# A nanobody against a Roseimicrobium DUF488 family protein

The starting design is a 112-residue nanobody (VHH), modelled with all three CDR loops against its target, a DUF488 family protein from Roseimicrobium. No binding measurements enter this account: every structure and outcome is a prediction.

Target: MIRTKSAAEKPSKQDGVRLYVTRFWPRGHGRDECDAWLPNLAPSEKLLRAFLSDKITWAAFSKEYKKEMTKGYGDEGEKNTHMRNSGQKHALKLLKLLAKGQTVTLICSCAPDEKHCHRHLLQALLED

Starting nanobody: EVQLVESGGGLVQAGGSLRLSCVASGINIGEYRTAWYRQPPGNERDWVATIGNIYLAYADSVKGRFTVSRDNAKNTLYLQMNSLEPEDTATYYCWDYYHKIWGQGTLVTVSS

Backbone model:
């Protein structure tokens, strides 16, 4: 099962495996607050800047974020021009398998009620 | 290096007005979206208003009473609060969407 949470919310036993999917380590939070930090599952800096400066819509952001997460090695020949780092496609596959056996909670730094957050897009990608 | 500092909170009677300020340092307040949030005593932080280069939105509970603005020359985000109600009592925070940073908050208390 895939869940989403803000870093501003208290940890719970129901969170299961806790994964920070932030580009940078969240300020004011200790390493004991998550099981792993997966910054390659955050949006690229360019994409995030475009959205937050109002140059693109949430719909356009959502489309491009999904491309960043699903285009990897072998999908576009010998290189992937959308990746700032490698492994997003493989990380999604591993997280889908992990979520079959236990709860996985995706955590970002956005406010708890933020609807325009990649944690929700990533949840949808992992749930198919 | 990046800081957001709120000010202008205080005690005000119902029906009154207050103007909050959030001074940014280490960033340009006008470059990306910024927001006001509030945390009522004993509750979660609630979204109040967001302002960007084009984007502008308010929570339903504050529409028509609150106005968010910013002054790029002073690197400051503002919240003009009019027709205040006791339910507006909260600590008010500014939020930078890109840097993912909160200010420390300013307390607003609205008495009946």
């Amino acid at each position: 099962m895939i869940r989403t949470k803000s870093a501003a919310e208290k940890p719970s036993k129901q969170d299961g495996v806790r994964l920070y999917v932030t580009r940078f380590w969240p300020r004011g939070h200790g390493r004991d607050e998550c099981d792993a930090w997966l910054p390659n599952l955050a949006p690229s800096e360019k994409l995030l800047r475009a959205f937050l400066s109002d140059k693109i819509t949430w719909a356009a952001f959502s489309k491009e974020y999904k491309k960043e997460m699903t285009k990897g090695y072998g999908d576009e020949g010998e290189k992937n021009t959308h990746m700032r780092n490698s492994g997003q496609k493989h990380a999604l596959k591993l997280l889908k398998l992990l979520a079959k056996g236990q709860t996985v909670t995706l955590i970002c730094s956005c406010a708890p009620d933020e609807k325009h957050c990649h944690r929700h897009l990533l949840q949808a990608l992992l749930e198919d | 290096e990046v800081q957001l500092v709120e000010s202008g909170g205080g005690l005000v009677q119902a029906g009154g007005s207050l103007r909050l300020s959030c001074v940014a340092s280490g960033i340009n307040i006008g470059e990306y979206r910024t927001a006001w949030y509030r945390q009522p005593p004993g509750n979660e932080r609630d979204w109040v208003a967001t302002i960007g280069n084009i984007y502008l939105a308010y929570a339903d509970s504050v529409k028509g009473r609150f106005t968010v603005s910013r002054d790029n020359a002073k690197n400051t985000l503002y919240l003009q609060m009019n027709s205040l109600e006791p339910e507006d009592t909260a600590t008010y925070y500014c939020w930078d969407y890109y840097h993912k940073i909160w200010g420390q908050g300013t307390l607003v208390t609205v008495s009946s």

Numbering is sequential along each chain, without an antibody scheme, and replacements always refer to the binder.

The binder's Tyr32 (CDR1), Tyr97 and Tyr98 (CDR3) gather around Leu52 on a target helix, while its Arg33 and CDR2 engage the target's Asp54 just beyond. Binder residues Tyr37, Lys100 and Trp102 reach the target loop carrying Ser109 and Ala111.

## The helix and the loop beyond it

Q: Would Y32K + G52Y + N53T be a step backward for this binder?

A: Yes, predicted binding worsens sharply, and the variant cannot be placed reliably. Lysine removes a CDR1 ring lying against the target's Arg49, Leu52 and Ser53. In CDR2, tyrosine adds bulk where glycine grazed the target's Asp54, perhaps crowding it. The starting design remains the current lead.

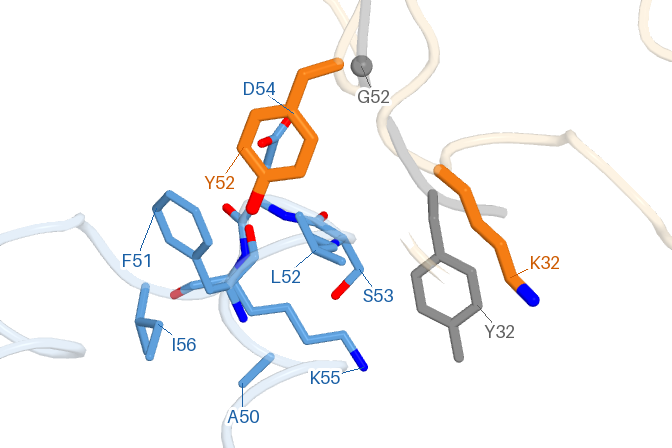
G52Y and Y32K laid onto the earlier pose near target Leu52, Ser53 and Asp54, with old side chains gray, new ones orange and target residues blue. Dashes in these pictures mark polar contacts in a single prediction; only those that persist from model to model count as bonds in the text.

Q: Should I54N + Y98L + K100L be considered a downgrade from the current lead?

A: No, it is predicted to be a lateral move, and the lead stays. Leu98 gives up tyrosine's hydrogen bonds to the target's Glu45 and Arg49 but still covers Leu48, Arg49 and Leu52. Binder Asn54 keeps isoleucine's contacts, and Leu100 adds the target's Thr22. CDR2 loses some hydrogen bonding, so gains and losses may cancel.

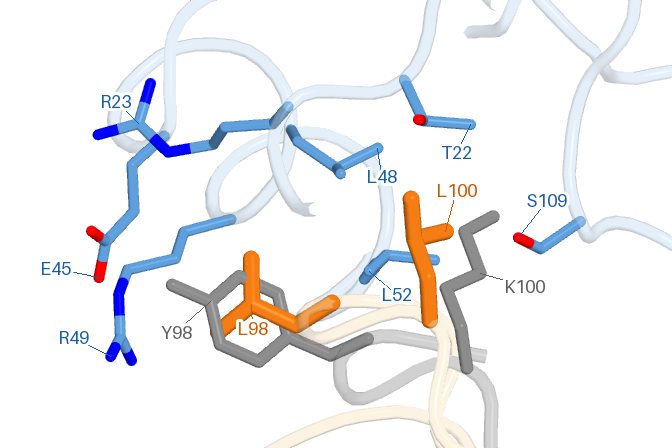
Y98L and K100L with target Thr22, Leu48, Arg49, Leu52 and Ser109.

Q: Does Y32F + N53L + Y98D retain less affinity than the current lead?

A: Yes, far less by prediction, with no dependable placement. Binder Asp98 would bring charge to the target's Leu48 and Leu52, and Leu53 lacks the amide that bonded to the backbone of target Ser53. Either could hurt, so losing Tyr32's hydroxyl cannot be judged separately.

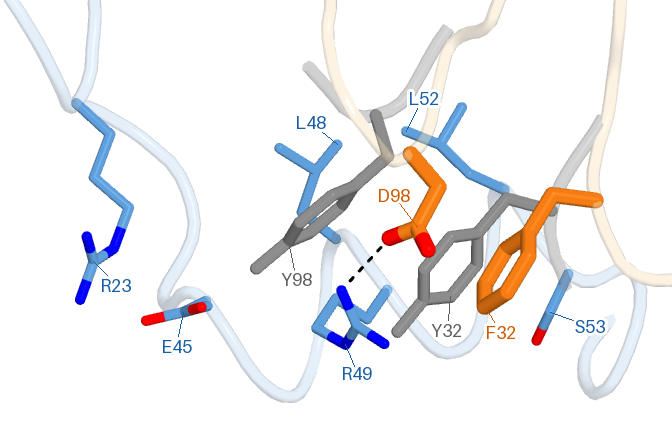
Y32F and Y98D beside target Glu45, Leu48, Arg49 and Leu52.

Q: What is the net effect of Y32E + Y55H + I101Q?

A: A net loss in predicted binding. Glu32 forms a salt bridge with the target's Arg49, His55 adds a hydrogen bond to target Asp54, and Gln101 makes no lasting contact. However, position 32 no longer covers the target's Leu52 and Ser53, which the new polar bonds may not repay.

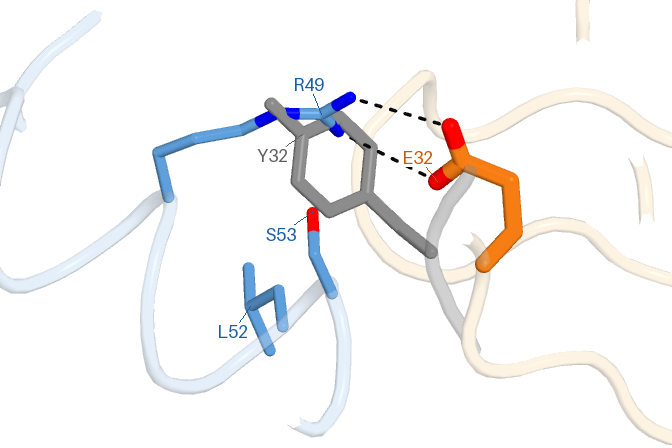
Y32E with target Arg49, Leu52 and Ser53.

Q: Would N53S + I54F + K100H set the binder back?

A: Yes, modelled binding worsens greatly. The binder's Ser53 loses asparagine's bond to the target backbone, and its Tyr55 releases target Asp54. Phe54 and His100 keep their predecessors' contacts, so these small shifts do not explain so large a drop.

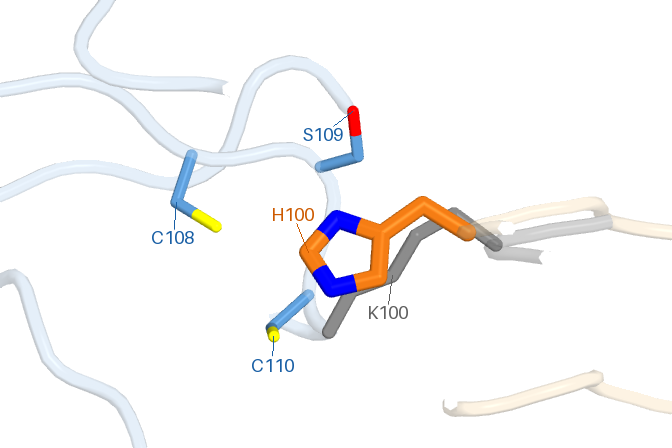
K100H beside target Cys108, Ser109 and Cys110.

Q: Is Y32M + Y97V a downgrade from the current lead?

A: Yes, a steep predicted downgrade, leaving the binding position uncertain. Both tyrosines rested against the target's Leu52. Flexible methionine and short valine are hydrophobic, but may not reproduce that enclosure.

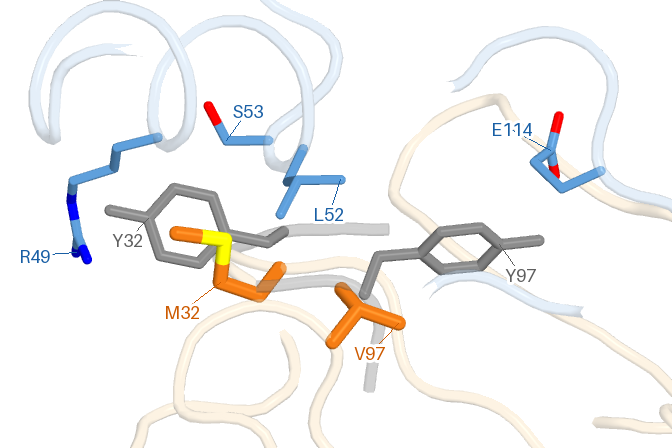
Y32M and Y97V around target Arg49, Leu52 and Ser53.

## Polar contacts flanking the helix

Q: Does R33H + N53P + K100E hold less affinity than the current lead?

A: No, it is predicted to hold more, and becomes the lead. His33 keeps the backbone pairing with the target's Leu52 and trades a salt bridge to Asp54 for a hydrogen bond. Pro53 rests against target Ser53 and may stiffen CDR2. Glu100 forms a salt bridge with the target's Arg23, which should suit it better than lysine, and hydrogen-bonds to Ser109. The three share the credit.

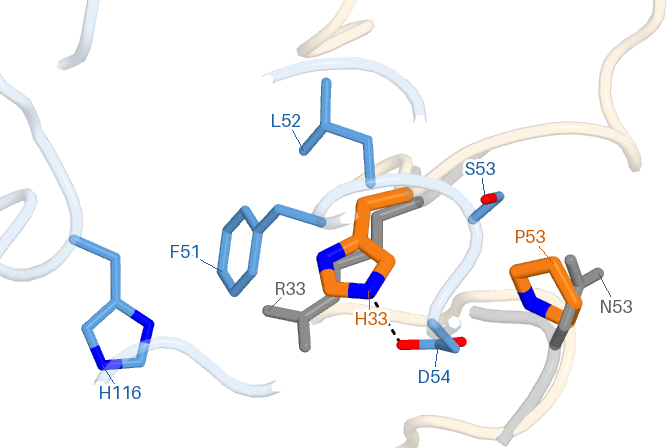
R33H and N53P with target Leu52, Ser53 and Asp54.

Q: What does Y32R + Y97D do to binding overall?

A: It brings a large predicted loss and no trustworthy placement. Tyr97 in the current lead touches the target's Leu52 and hydrogen-bonds to Glu114, which aspartate might repel. Arg32 would likewise face its own charge in the target's Arg49.

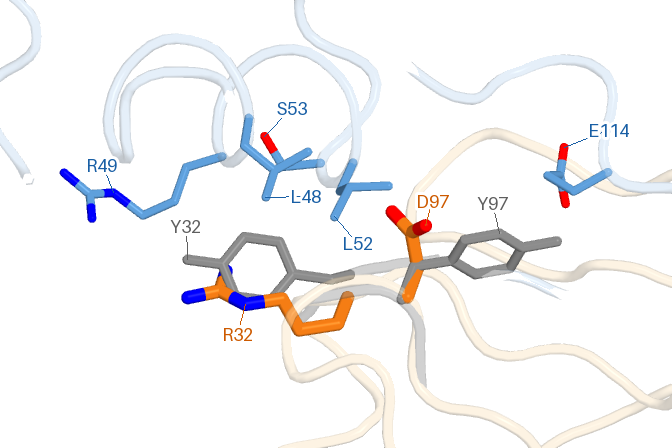
Y32R and Y97D laid onto the earlier pose near target Arg49, Leu52 and Glu114.

Q: Would Y32R + G52Q + H99L be a step backward?

A: Yes, predicted binding worsens severely, and no clear arrangement emerges. CDR3's His99 only brushed the target's Arg23 and Phe24. Losing the binder's Tyr32 ring or enlarging its Gly52 seems a likelier cause, though neither is isolated.

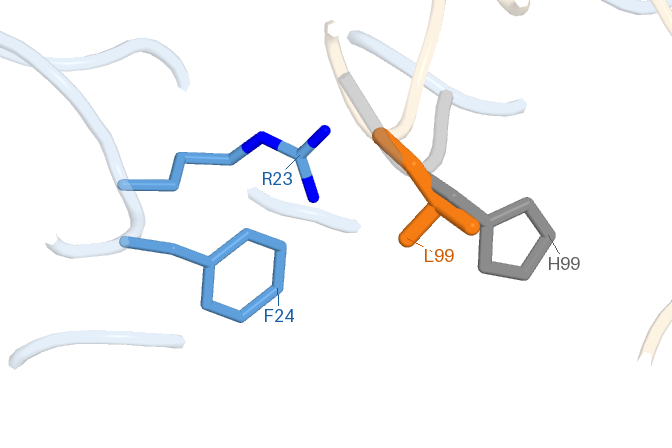
H99L laid onto the earlier pose beside target Arg23 and Phe24.

Q: Should G52S + Y97R + Y98K count as a downgrade?

A: Yes, a major computed downgrade, with the placement unresolved. Two neighboring CDR3 rings become positive side chains near the target's Arg23 and Arg49. Repulsion and lost cover over target Leu52 are plausible, and even serine may crowd CDR2.

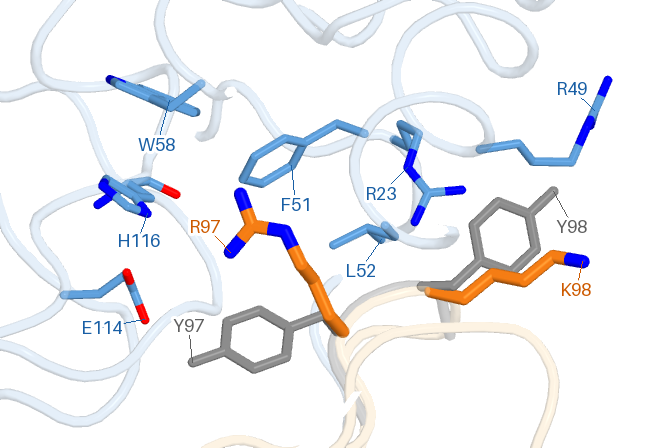
Y97R and Y98K laid onto the earlier pose near target Arg23, Arg49, Leu52 and Glu114.

Q: Does E31Q + Y32H + Y55M retain less affinity than the current lead?

A: Yes, much less is expected, and its position is unsettled. Binder Glu31 scarcely met the target, and Tyr55 bonded through its backbone, which methionine shares. That casts suspicion on His32, a smaller, more polar ring against the target helix.

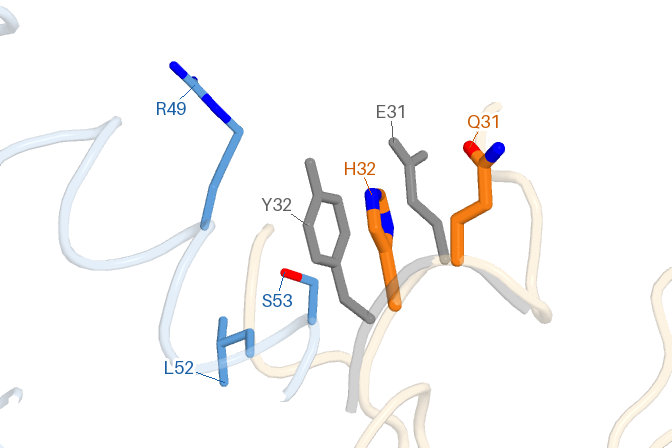
E31Q and Y32H laid onto the earlier pose by target Arg49, Leu52 and Ser53.

## CDR2 at target Asp54 and CDR3 between helix and loops

Q: What is the net effect of Y55T + Y97K + I101L?

A: A net predicted gain, making this the current lead. Thr55 keeps the backbone bond to the target's Asp54 and adds a side-chain hydrogen bond. Lys97 gives up target Glu114 but lies along Leu52 and Cys110, presumably using its hydrocarbon stem. Leu101 keeps contact with target Arg27, while binder Glu100 exchanges its salt bridge for a bond to the backbone of target Arg23. Individual contributions remain unknown.

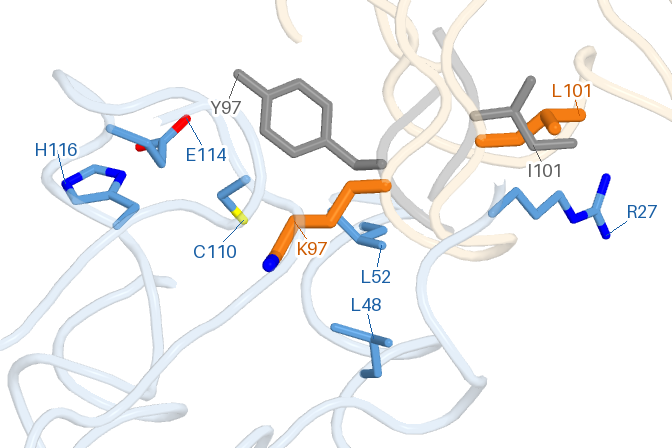
Y97K and I101L with target Arg27, Leu52, Cys110 and Glu114.

Q: Would G52D + Y98F move the binder backward?

A: Yes, predicted binding worsens substantially. Binder Asp52 sits near the target's equally negative Asp54, and His33 loses its hydrogen bonds to target Leu52 and Asp54. Phe98 loses the bond to target Glu45 but keeps tyrosine's packing, making repulsion in CDR2 the likelier cause.

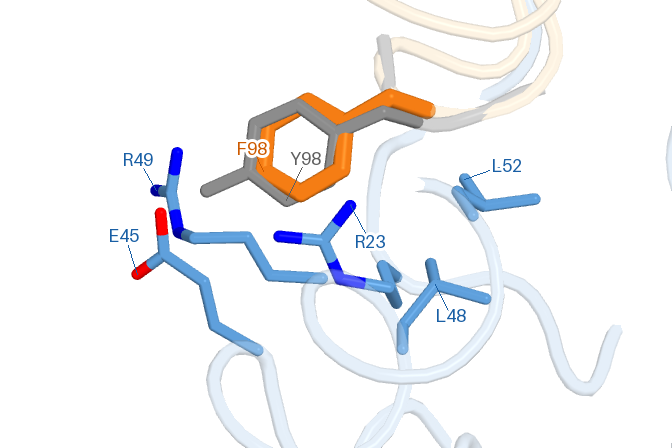
Y98F with target Arg23, Glu45, Leu48, Arg49 and Leu52.

Q: Is P53Y + T55E + W95Y a downgrade from the current lead?

A: Yes, a large one by prediction. CDR3's Tyr95 gains hydrogen bonds to the target's Ser109 and Cys110. But binder Tyr53 loses proline's contact with target Ser53, Glu55 brings negative charge near target Asp54, and His33 loses its backbone pairing. The disruption around the helix end probably outweighs the new bonds.

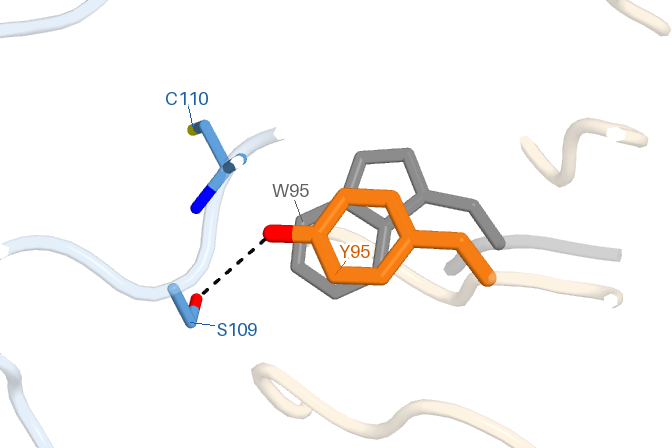
W95Y against target Ser109 and Cys110.

Q: Does I29L + Y98L retain less affinity than the current lead?

A: No, it is predicted to hold more, and takes the lead. Leu98 loses the hydrogen bond to target Glu45 but keeps its backbone bond to Arg23 and its contact with Leu48, Arg49 and Leu52. Leucine seems sufficient for this patch. CDR1 position 29 has no steady target contact before or after, so the contacts leave the gain unexplained.

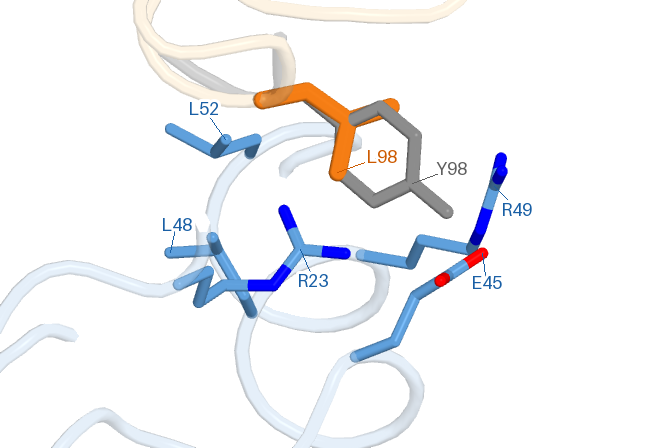
Y98L with target Arg23, Glu45, Leu48, Arg49 and Leu52.

Q: What is the net effect of T55R + K97F + L98Q?

A: A heavy predicted loss, with no credible placement, so the lead stands. Arg55 removes threonine's hydroxyl beside the target's Asp54, Phe97 substitutes a rigid ring for a flexible chain, and Gln98 puts an amide against the target's leucines. Any of these could contribute.

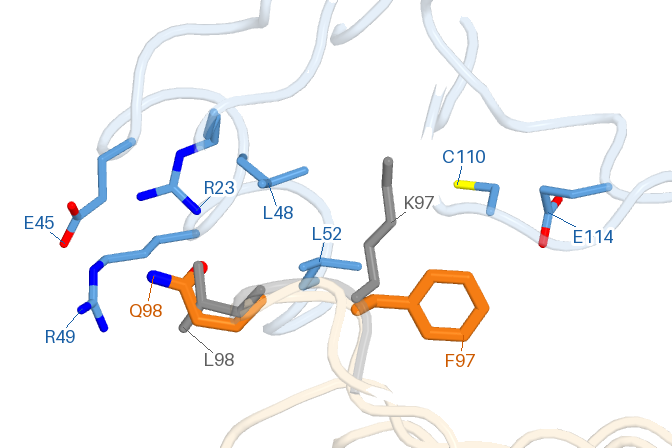
K97F and L98Q laid onto the earlier pose near target Leu48, Leu52 and Cys110.

## The complete interface

The best design carries I29L + R33H + N53P + Y55T + Y97K + Y98L + K100E + I101L. Its predicted binding is far better than the start's, and its interface is modelled with confidence.

Final nanobody: EVQLVESGGGLVQAGGSLRLSCVASGINLGEYHTAWYRQPPGNERDWVATIGPITLAYADSVKGRFTVSRDNAKNTLYLQMNSLEPEDTATYYCWDKLHELWGQGTLVTVSS

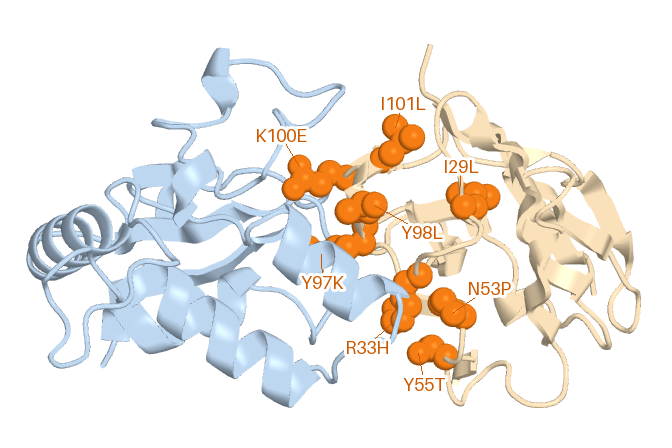
The whole final complex, target pale blue and binder pale orange, with side chains that differ from the start as orange spheres.

## What this target wants

Since replacements always came in groups, these preferences are inferences.

Around the target's Leu48, Arg49 and Leu52, the predictions favor nonpolar cover: tyrosine at binder position 32, leucine or tyrosine at 98, and lysine or tyrosine at 97. Length or positive charge alone may not suffice at 97, since the arginine variant fared badly.

At the helix end and the target's Asp54, they favor backbone hydrogen bonds from binder positions 33, 54 and 55, with histidine at 33, proline at 53 and threonine's small hydroxyl at 55. Along the target's loops, they favor binder Glu100 near Arg23, with Trp95, Tyr37 and Trp102 against the stretch from Ser109 to Glu114.

The predictions argue against replacing the binder's Tyr32 or Gly52, placing acids at its positions 52 or 55, and putting charged or amide side chains at 98.